Scientist: The target is a DUF4936 domain-containing protein from Burkholderiales, possibly just one domain of it. The site is mostly helical and rich in alanine.

Target sequence: MRELFIYYRAKAGDAEALSAAVLAAQALLQSAWPGLQARLLRRPDSRDEHHTWMETYAFAPHGIDDTLARQIEAQLAAVLAPWIVGPRHCEGFVPCAS

Starting nanobody, numbered sequentially along its chain: EVQLVESGGGVVQPGGSLRLSCAASGFTSGDGVTYWYRQAAGIERELIASINIEGKQASVDSVKGRFTISRDNSENTMYLQMNSLRAEDTGLYYCAALATTSERNGTFALYWGQGTLVTVSS

Folding the sequences together gives this model.
């Protein structure tokens, strides 16, 4: 059951705007895929006036397949383009407990 | 009070062009970002393009090279130039803006227009 973890950096001053945009985009994805779980997190500290952000996605019972992963990446990359500094890093993980 | 008004939708043949406009008012100052979303029948709204106040922009792959987003900051208006239209582009097109007001004390929210219909048919 693959989960996605997507992280990137953005200016600390844009935190409120960035979070509002991502949360709205995640809500639309959740409407399109009922049962999709989505979260937005960031490190509590900033470094060089930037935050590190993390999006997480999980989808029961089958996990995130390649079709859903591409939709998530396409939507959120375009939403975030105005703010992010550097690349978006996307990594897949599976839960170790069953 | 934030208001977004879309215009420019209509019926066009495949391969044709349309230019959509979104006039915005009622924003307090900030890093305004505006988006175009579209909604085909039976599908949730999907993002197609974004632009910030400095003109940094992005679009999804399905429209890249065909659609161009732009803005006129002096008129507080955003545009979507749509070329090489296909039947799959038919849908309701929404302008959206990420903004704050003085009553929100710096909290951002996403505001929506009512949408403008684009129909691509032969």
């Amino acid at each position: 059951m693959r989960e996605l973890f997507i992280y990137y950096r953005a200016k600390a001053g844009d935190a409120e705007a960035l979070s509002a945009a991502v949360l709205a985009a995640q809500a639309l994805l959740q409407s399109a895929w009922p049962g999709l779980q989505a979260r937005l997190l960031r490190r509590p500290d900033s470094r060089d006036e930037h935050h590190t952000w993390m999006e997480t996605y999980a989808f029961a019972p089958h996990g995130i397949d390649d079709t859903l992963a591409r939709q998530i990446e396409a939507q959120l990359a375009a939403v975030l383009a105005p703010w992010i500094v550097g690349p978006r890093h996307c990594e897949g993980f599976v839960p170790c407990a069953s | 009070e934030v208001q977004l008004v879309e215009s420019g939708g209509g019926v066009v043949q495949p391969g044709g062009s349309l230019r959509l406009s979104c006039a915005a008012s009622g924003f307090t100052s900030g890093d305004g970002v505006t988006y175009w979303y579209r909604q085909a029948a039976g599908i949730e709204r999907e993002l197609i393009a974004s632009i910030n106040i400095e003109g940094k922009q992005a679009s999804v792959d399905s429209v890249k090279g065909r659609f161009t987003i732009s803005r006129d900051n002096s008129e507080n208006t955003m545009y979507l130039q749509m070329n090489s239209l296909r039947a799959e582009d038919t849908g309701l097109y929404y302008c959206a803006a990420l903004a704050t007001t003085s009553e929100r004390n710096g909290t951002f929210a996403l505001y929506w227009g009512q949408g403008t219909l684009v129909t691509v048919s032969s």

Colleague: The binder's Tyr35, Ser50, Asn52 and Lys56 hydrogen-bond to the target backbone between Ala78 and Ile84. Its CDR3 loop meets the helix spanning target Glu16 to Ala24, while framework residues cover target Leu28. All structures here, and every verdict on whether binding rises, falls or holds, are computed rather than measured.

Scientist: In the binder's CDR2, Ala58 grazes target Ala78 and Ala81. What does A58L do?

Colleague: It is a far poorer predicted binder than the start, with no reliable pose. Leucine may need more room than this spot offers.

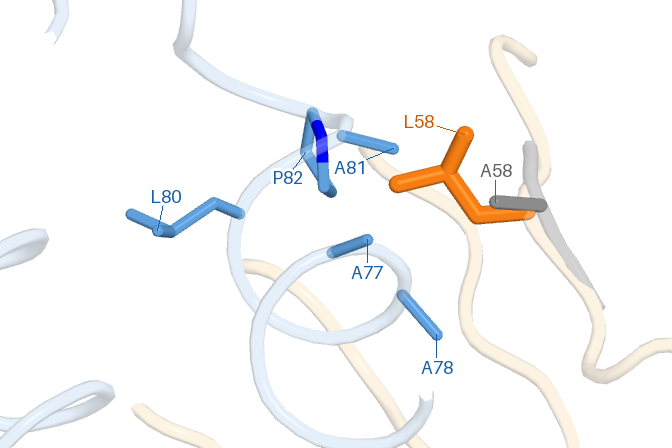
A58L is overlaid on the earlier pose, with the old side chain gray, the new one orange, and target residues including Ala78 and Ala81 blue. The close-ups each come from a single predicted structure, whose polar contacts are dashed; some don't hold up in repeat predictions, and the text doesn't count them.

Scientist: And V33F/N52T? Binder Val33, in CDR1, rests against target Pro82 and Trp83, while Asn52 in CDR2 touches that proline and hydrogen-bonds to its backbone.

Colleague: The variant is far inferior by the score and cannot be placed confidently. Crowding by phenylalanine or a lost hydrogen bond could be responsible.

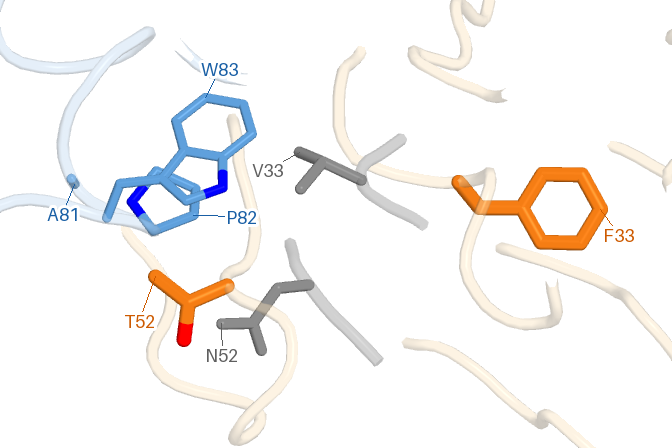
V33F/N52T is overlaid on the earlier pose beside target Ala81, Pro82 and Trp83.

Scientist: D31R/T107R changes binder residues in CDR1 and CDR3, neither in steady contact with the target.

Colleague: This is a better predicted binder and becomes the best design so far. Binder Arg107 brushes target Glu16, while binder Arg31 finds no steady partner. Positive charge may suit this acidic patch, though neither mutation can be credited alone.

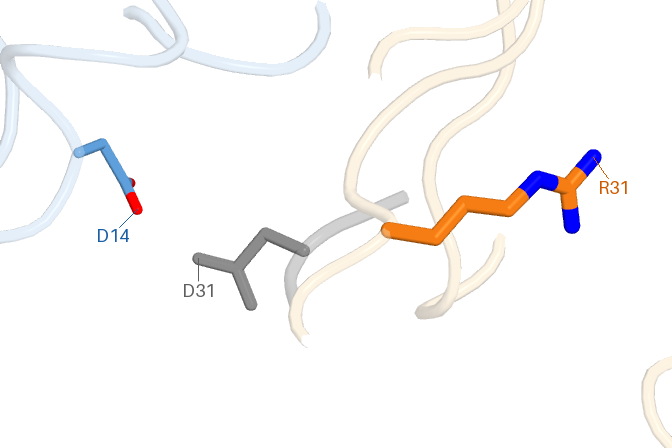
D31R is shown with target Asp14.

Scientist: With those arginines kept, what about T28I? The binder's Thr28, in CDR1, has no lasting target contact.

Colleague: It is predicted to bind more weakly. Isoleucine has no steady contact either, and binder Ser50 loses its packing on target Pro82. The contacts don't explain how that follows.

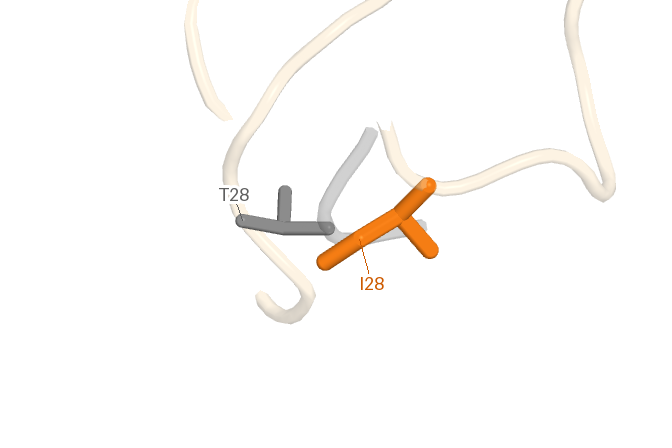
T28I is shown with no target residue near enough to draw.

Scientist: Binder Tyr35, in CDR1, lies against target Val79 and hydrogen-bonds to its backbone and to target Trp83. How does Y35V fare?

Colleague: Predicted binding is much weaker, and no dependable pose emerges. Valine lacks both the reach and the hydroxyl, so it probably forfeits those bonds.

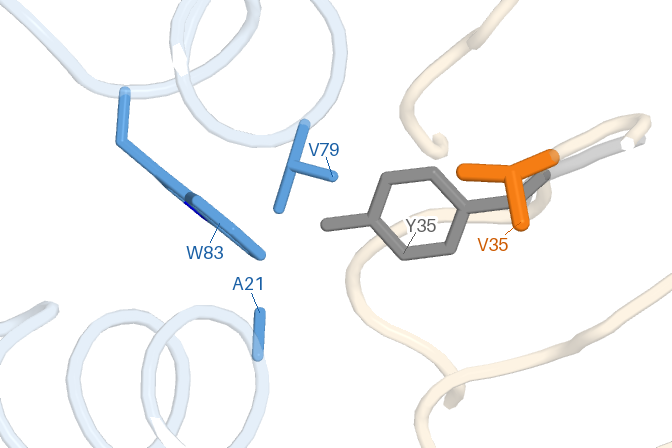
Y35V is shown with target Ala21, Val79 and Trp83.

Scientist: What about S50T/N52D? Binder Ser50 and Asn52 bond to the backbone of target Ala78 and Pro82 respectively, and both touch that proline.

Colleague: It is about level by the score and isn't kept. The pose differs, however: binder Thr50 skims target Ala20 and Ala24, and binder Asp52 sits against Ala24. The tie therefore doesn't show that these residues fit the original arrangement.

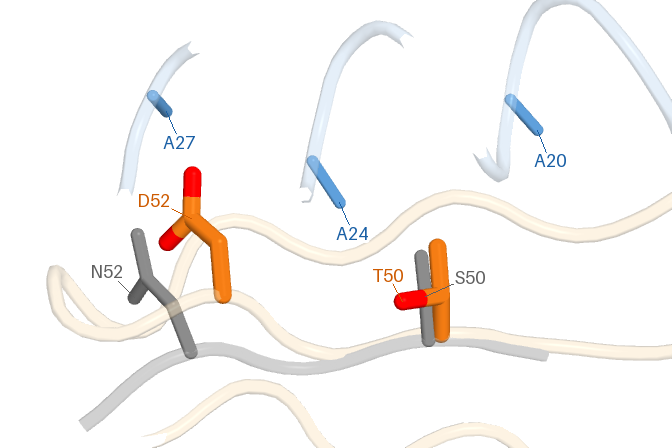
S50T/N52D is shown near target Ala20, Ala24 and Ala27, with the old binder overlaid on the new pose.

Scientist: Y35I/S50M replaces the binder side chains that bond to the backbone of target Val79 and Ala78.

Colleague: That gives a much poorer predicted binder, with its placement uncertain. Both hydroxyls are gone, which plausibly leaves the target backbone without those partners.

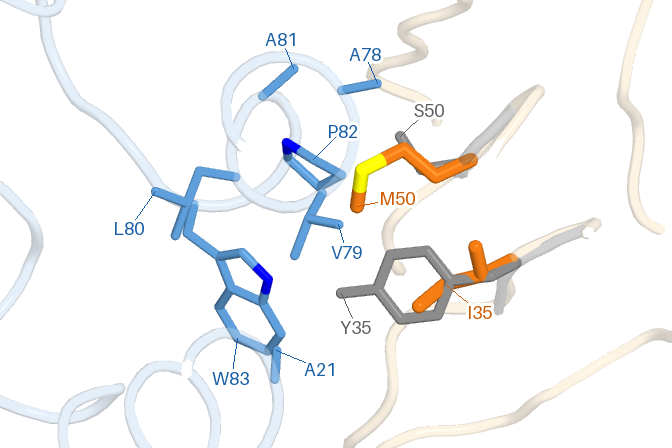
Y35I/S50M is overlaid on the earlier pose near target Ala78, Val79, Pro82 and Trp83.

Scientist: In CDR3, binder Leu98 nestles against target Ala20, Ala21 and Trp83. What happens with L98Y?

Colleague: The variant is inferior by the score and has no trustworthy pose. The ring may be too bulky against this helix.

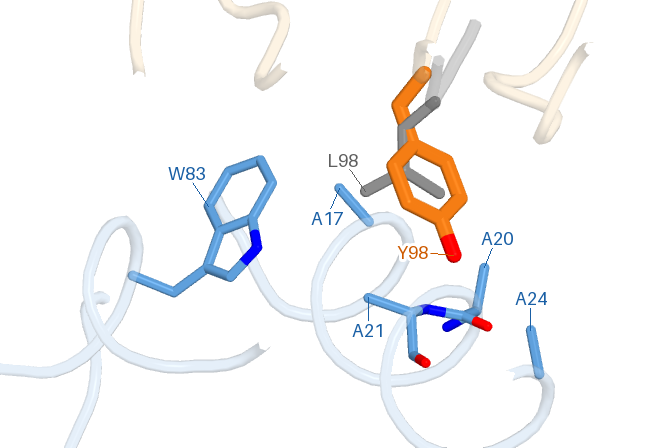
L98Y is shown with target Ala20, Ala21 and Trp83.

Scientist: And N52L/L98M, changing that same leucine along with the asparagine that bonds to target Pro82?

Colleague: It is predicted to bind far more weakly, without a settled pose. A leucine side chain cannot make asparagine's hydrogen bond, but methionine may contribute too.

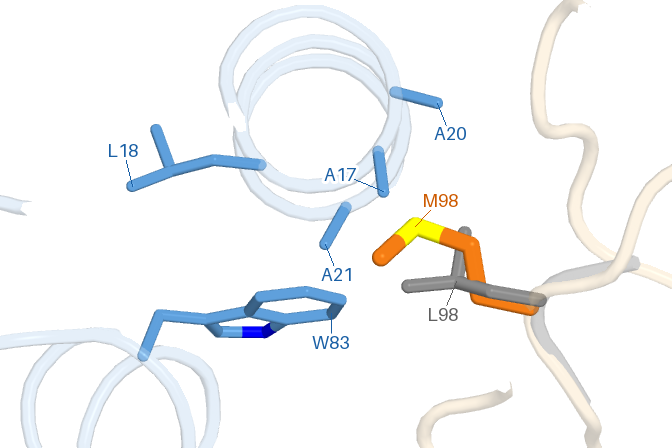
L98M is overlaid on the earlier pose near target Ala20, Ala21 and Trp83.

Scientist: Y35W/A58F replaces the tyrosine bonded to target Val79 and Trp83, and the alanine grazing target Ala78 and Ala81.

Colleague: By the score it is greatly inferior, and its position on the target is unresolved. Either enlarged side chain could crowd the interface.

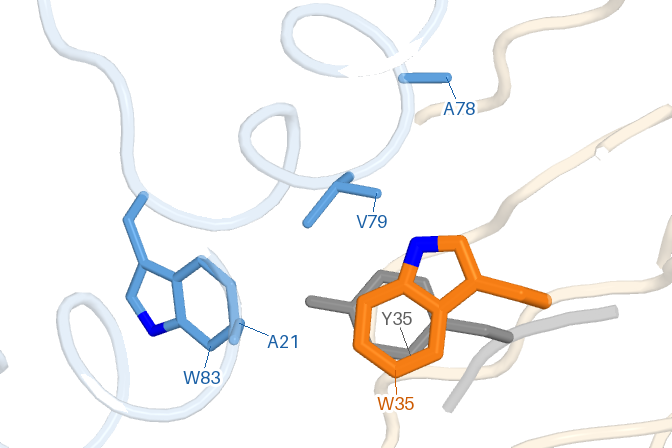
Y35W is shown with target Ala21, Ala78, Val79 and Trp83.

Scientist: Binder Phe108, in CDR3, leans on target Ala17. What does F108Y do?

Colleague: It is superior by the score and is carried forward. Tyr108 contacts both target Glu16 and Ala17, and binder Arg45 now meets target Leu28. A ring with a polar tip may better suit this partly charged surface.

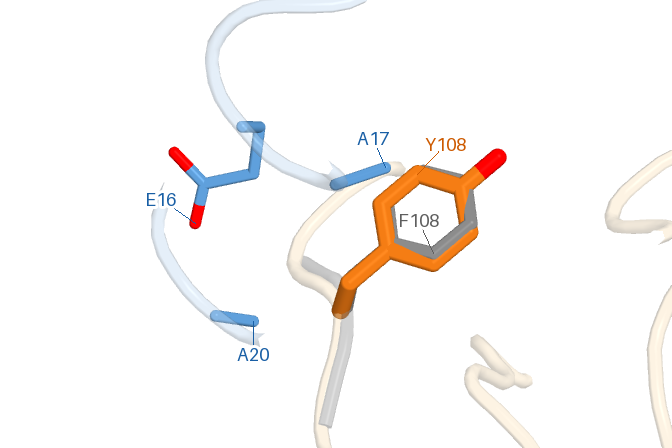
F108Y is shown with target Glu16, Ala17 and Ala20.

Scientist: How about L98T, at the binder leucine touching target Ala20, Ala21 and Trp83?

Colleague: It is predicted to bind far more tightly and becomes the best design so far. Threonine keeps target Ala21 and Trp83 and trades Ala20 for Ala17. Its shorter side chain may let CDR3 settle more comfortably against the helix.

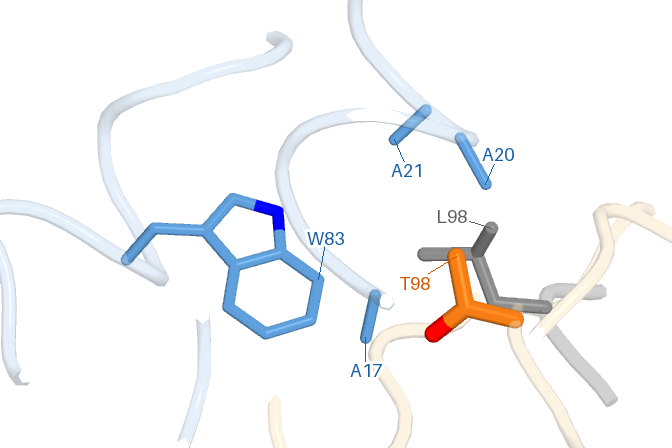
L98T is shown with target Ala17, Ala20, Ala21 and Trp83.

Scientist: Binder Ala58 now sits against target Ala78. What follows from A58M?

Colleague: A much poorer predicted binder. Methionine reaches target Ala77, Ala78 and Ala81, but touching more residues need not mean a better fit. Like leucine, it may be too large here.

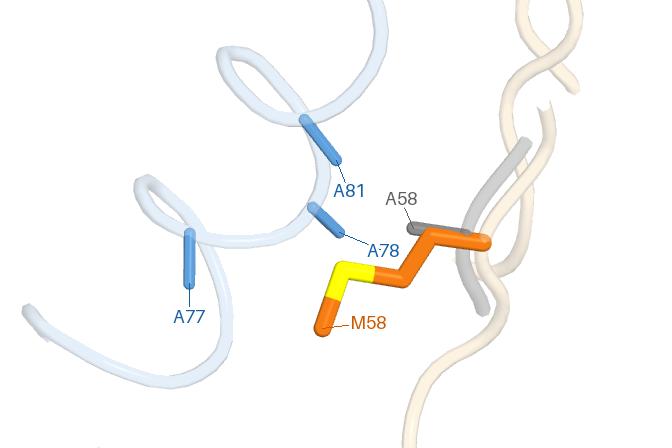
A58M is shown with target Ala77, Ala78 and Ala81.

Scientist: Its CDR2 neighbor Ser59 only skims target Ala78. What about S59F?

Colleague: Predicted binding is essentially unchanged, so serine stays. The ring finds no steady target contact, suggesting that this position is peripheral.

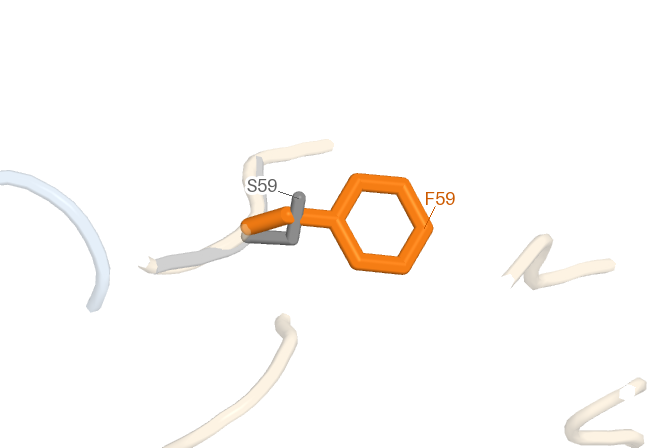
S59F is shown with no target residue close enough to draw.

Scientist: And Y35W alone? Binder Tyr35 now touches target Ala21 as well as Val79, with both hydrogen bonds in place.

Colleague: It is far inferior by the score. Tryptophan contacts target Ala21, Val79 and Trp83 and keeps the backbone bond, but not the bond to Trp83. Binder Glu44 also loses its contact with target Leu28 and its bond to Ser31, and binder Ala58 its packing against target Ala78. The larger ring may nudge the binder out of position.

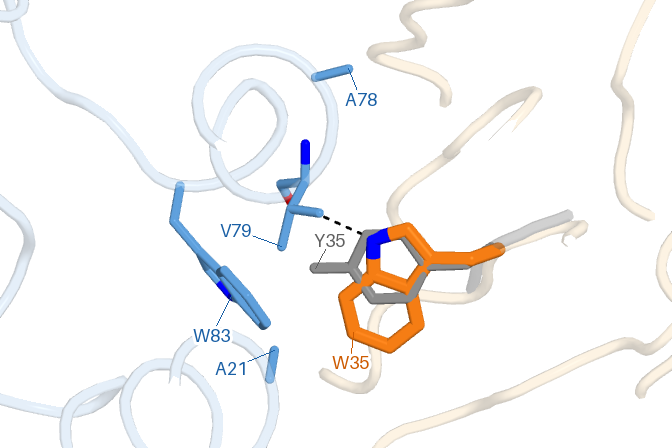
Y35W is shown beside target Ala21, Ala78, Val79 and Trp83.

Scientist: What does A58V do, where the binder's alanine meets target Ala78?

Colleague: That variant is predicted to bind much more weakly. Valine touches target Ala78 and Ala81, but binder Asn52 and Lys56 no longer rest on target Pro82, and Asn52 loses its backbone bond there. Even modest extra bulk seems to lever CDR2 away.

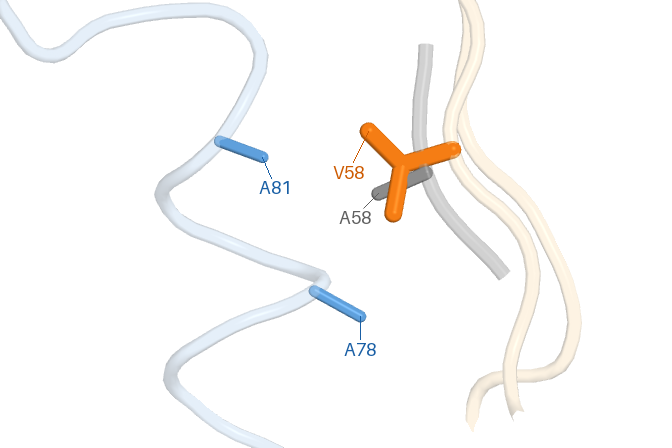
A58V is shown with target Ala78 and Ala81.

Scientist: Y35A/R107K changes the binder's tyrosine by target Ala21, Val79 and Trp83, and its arginine against target Glu16.

Colleague: It is a far poorer predicted binder, with no convincing pose. Lysine keeps the charge, so losing the tyrosine is the likelier cause, though the two mutations aren't separated.

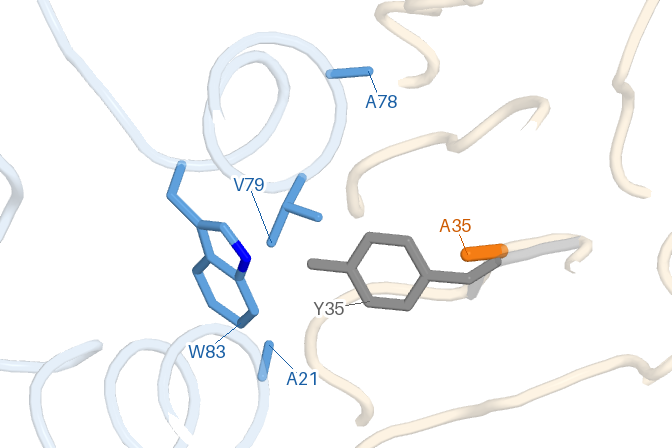
Y35A is overlaid on the earlier pose near target Ala21, Val79 and Trp83.

Scientist: And A109V/L110F in CDR3? Both binder residues brush target Ala20, and the leucine also grazes Ala24.

Colleague: It roughly ties by the score and isn't kept. Valine still only brushes target Ala20. Phenylalanine lies across target Ala20, Ala21 and Ala24, while binder Thr98 loses its packing with target Trp83, so gain and loss may cancel.

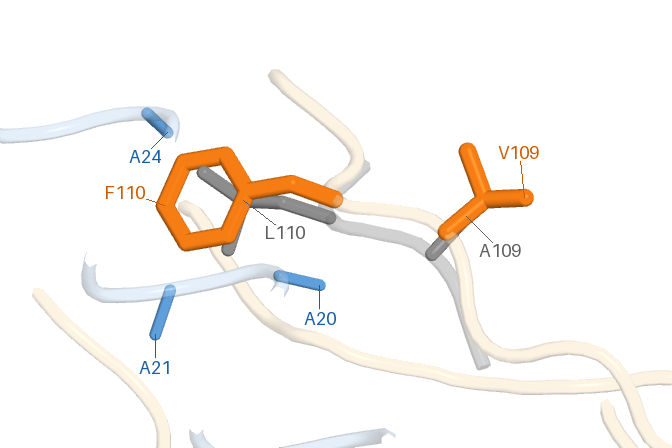
A109V/L110F is shown with target Ala20, Ala21 and Ala24.

Scientist: Which design ranks highest overall?

Colleague: The one carrying D31R/L98T/T107R/F108Y, a far better predicted binder than the start: EVQLVESGGGVVQPGGSLRLSCAASGFTSGRGVTYWYRQAAGIERELIASINIEGKQASVDSVKGRFTISRDNSENTMYLQMNSLRAEDTGLYYCAATATTSERNGRYALYWGQGTLVTVSS

Its interface is confidently modelled. Here binder Arg31 forms a salt bridge with target Asp14, though it also lies near the like charge of target Lys11.

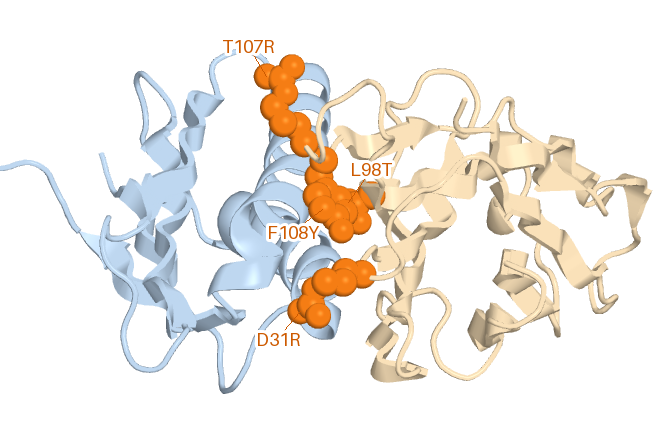
The final complex shows the target in pale blue and the binder in pale orange, with the side chains of D31R/L98T/T107R/F108Y as orange spheres.

Scientist: So what does this target want from a binder?

Colleague: The predictions favor hydrogen-bond partners for the target backbone from Ala78 to Ile84, supplied by binder Tyr35, Ser50, Asn52 and Lys56. The case is strongest for Tyr35, which also bonds to target Trp83. Binder Val33 covers target Pro82 and Trp83, and framework Tyr37, Glu44, Arg45 and Trp112 surround target Leu28.

In CDR3 they favor a compact threonine at 98 against the alanine-rich helix and tyrosine at 108 beside target Glu16. Arginines at binder positions 31 and 107, near target Asp14 and Glu16, are favored as a pair. They argue against replacing Tyr35, putting a bulky ring at 98, or using anything larger than alanine at 58.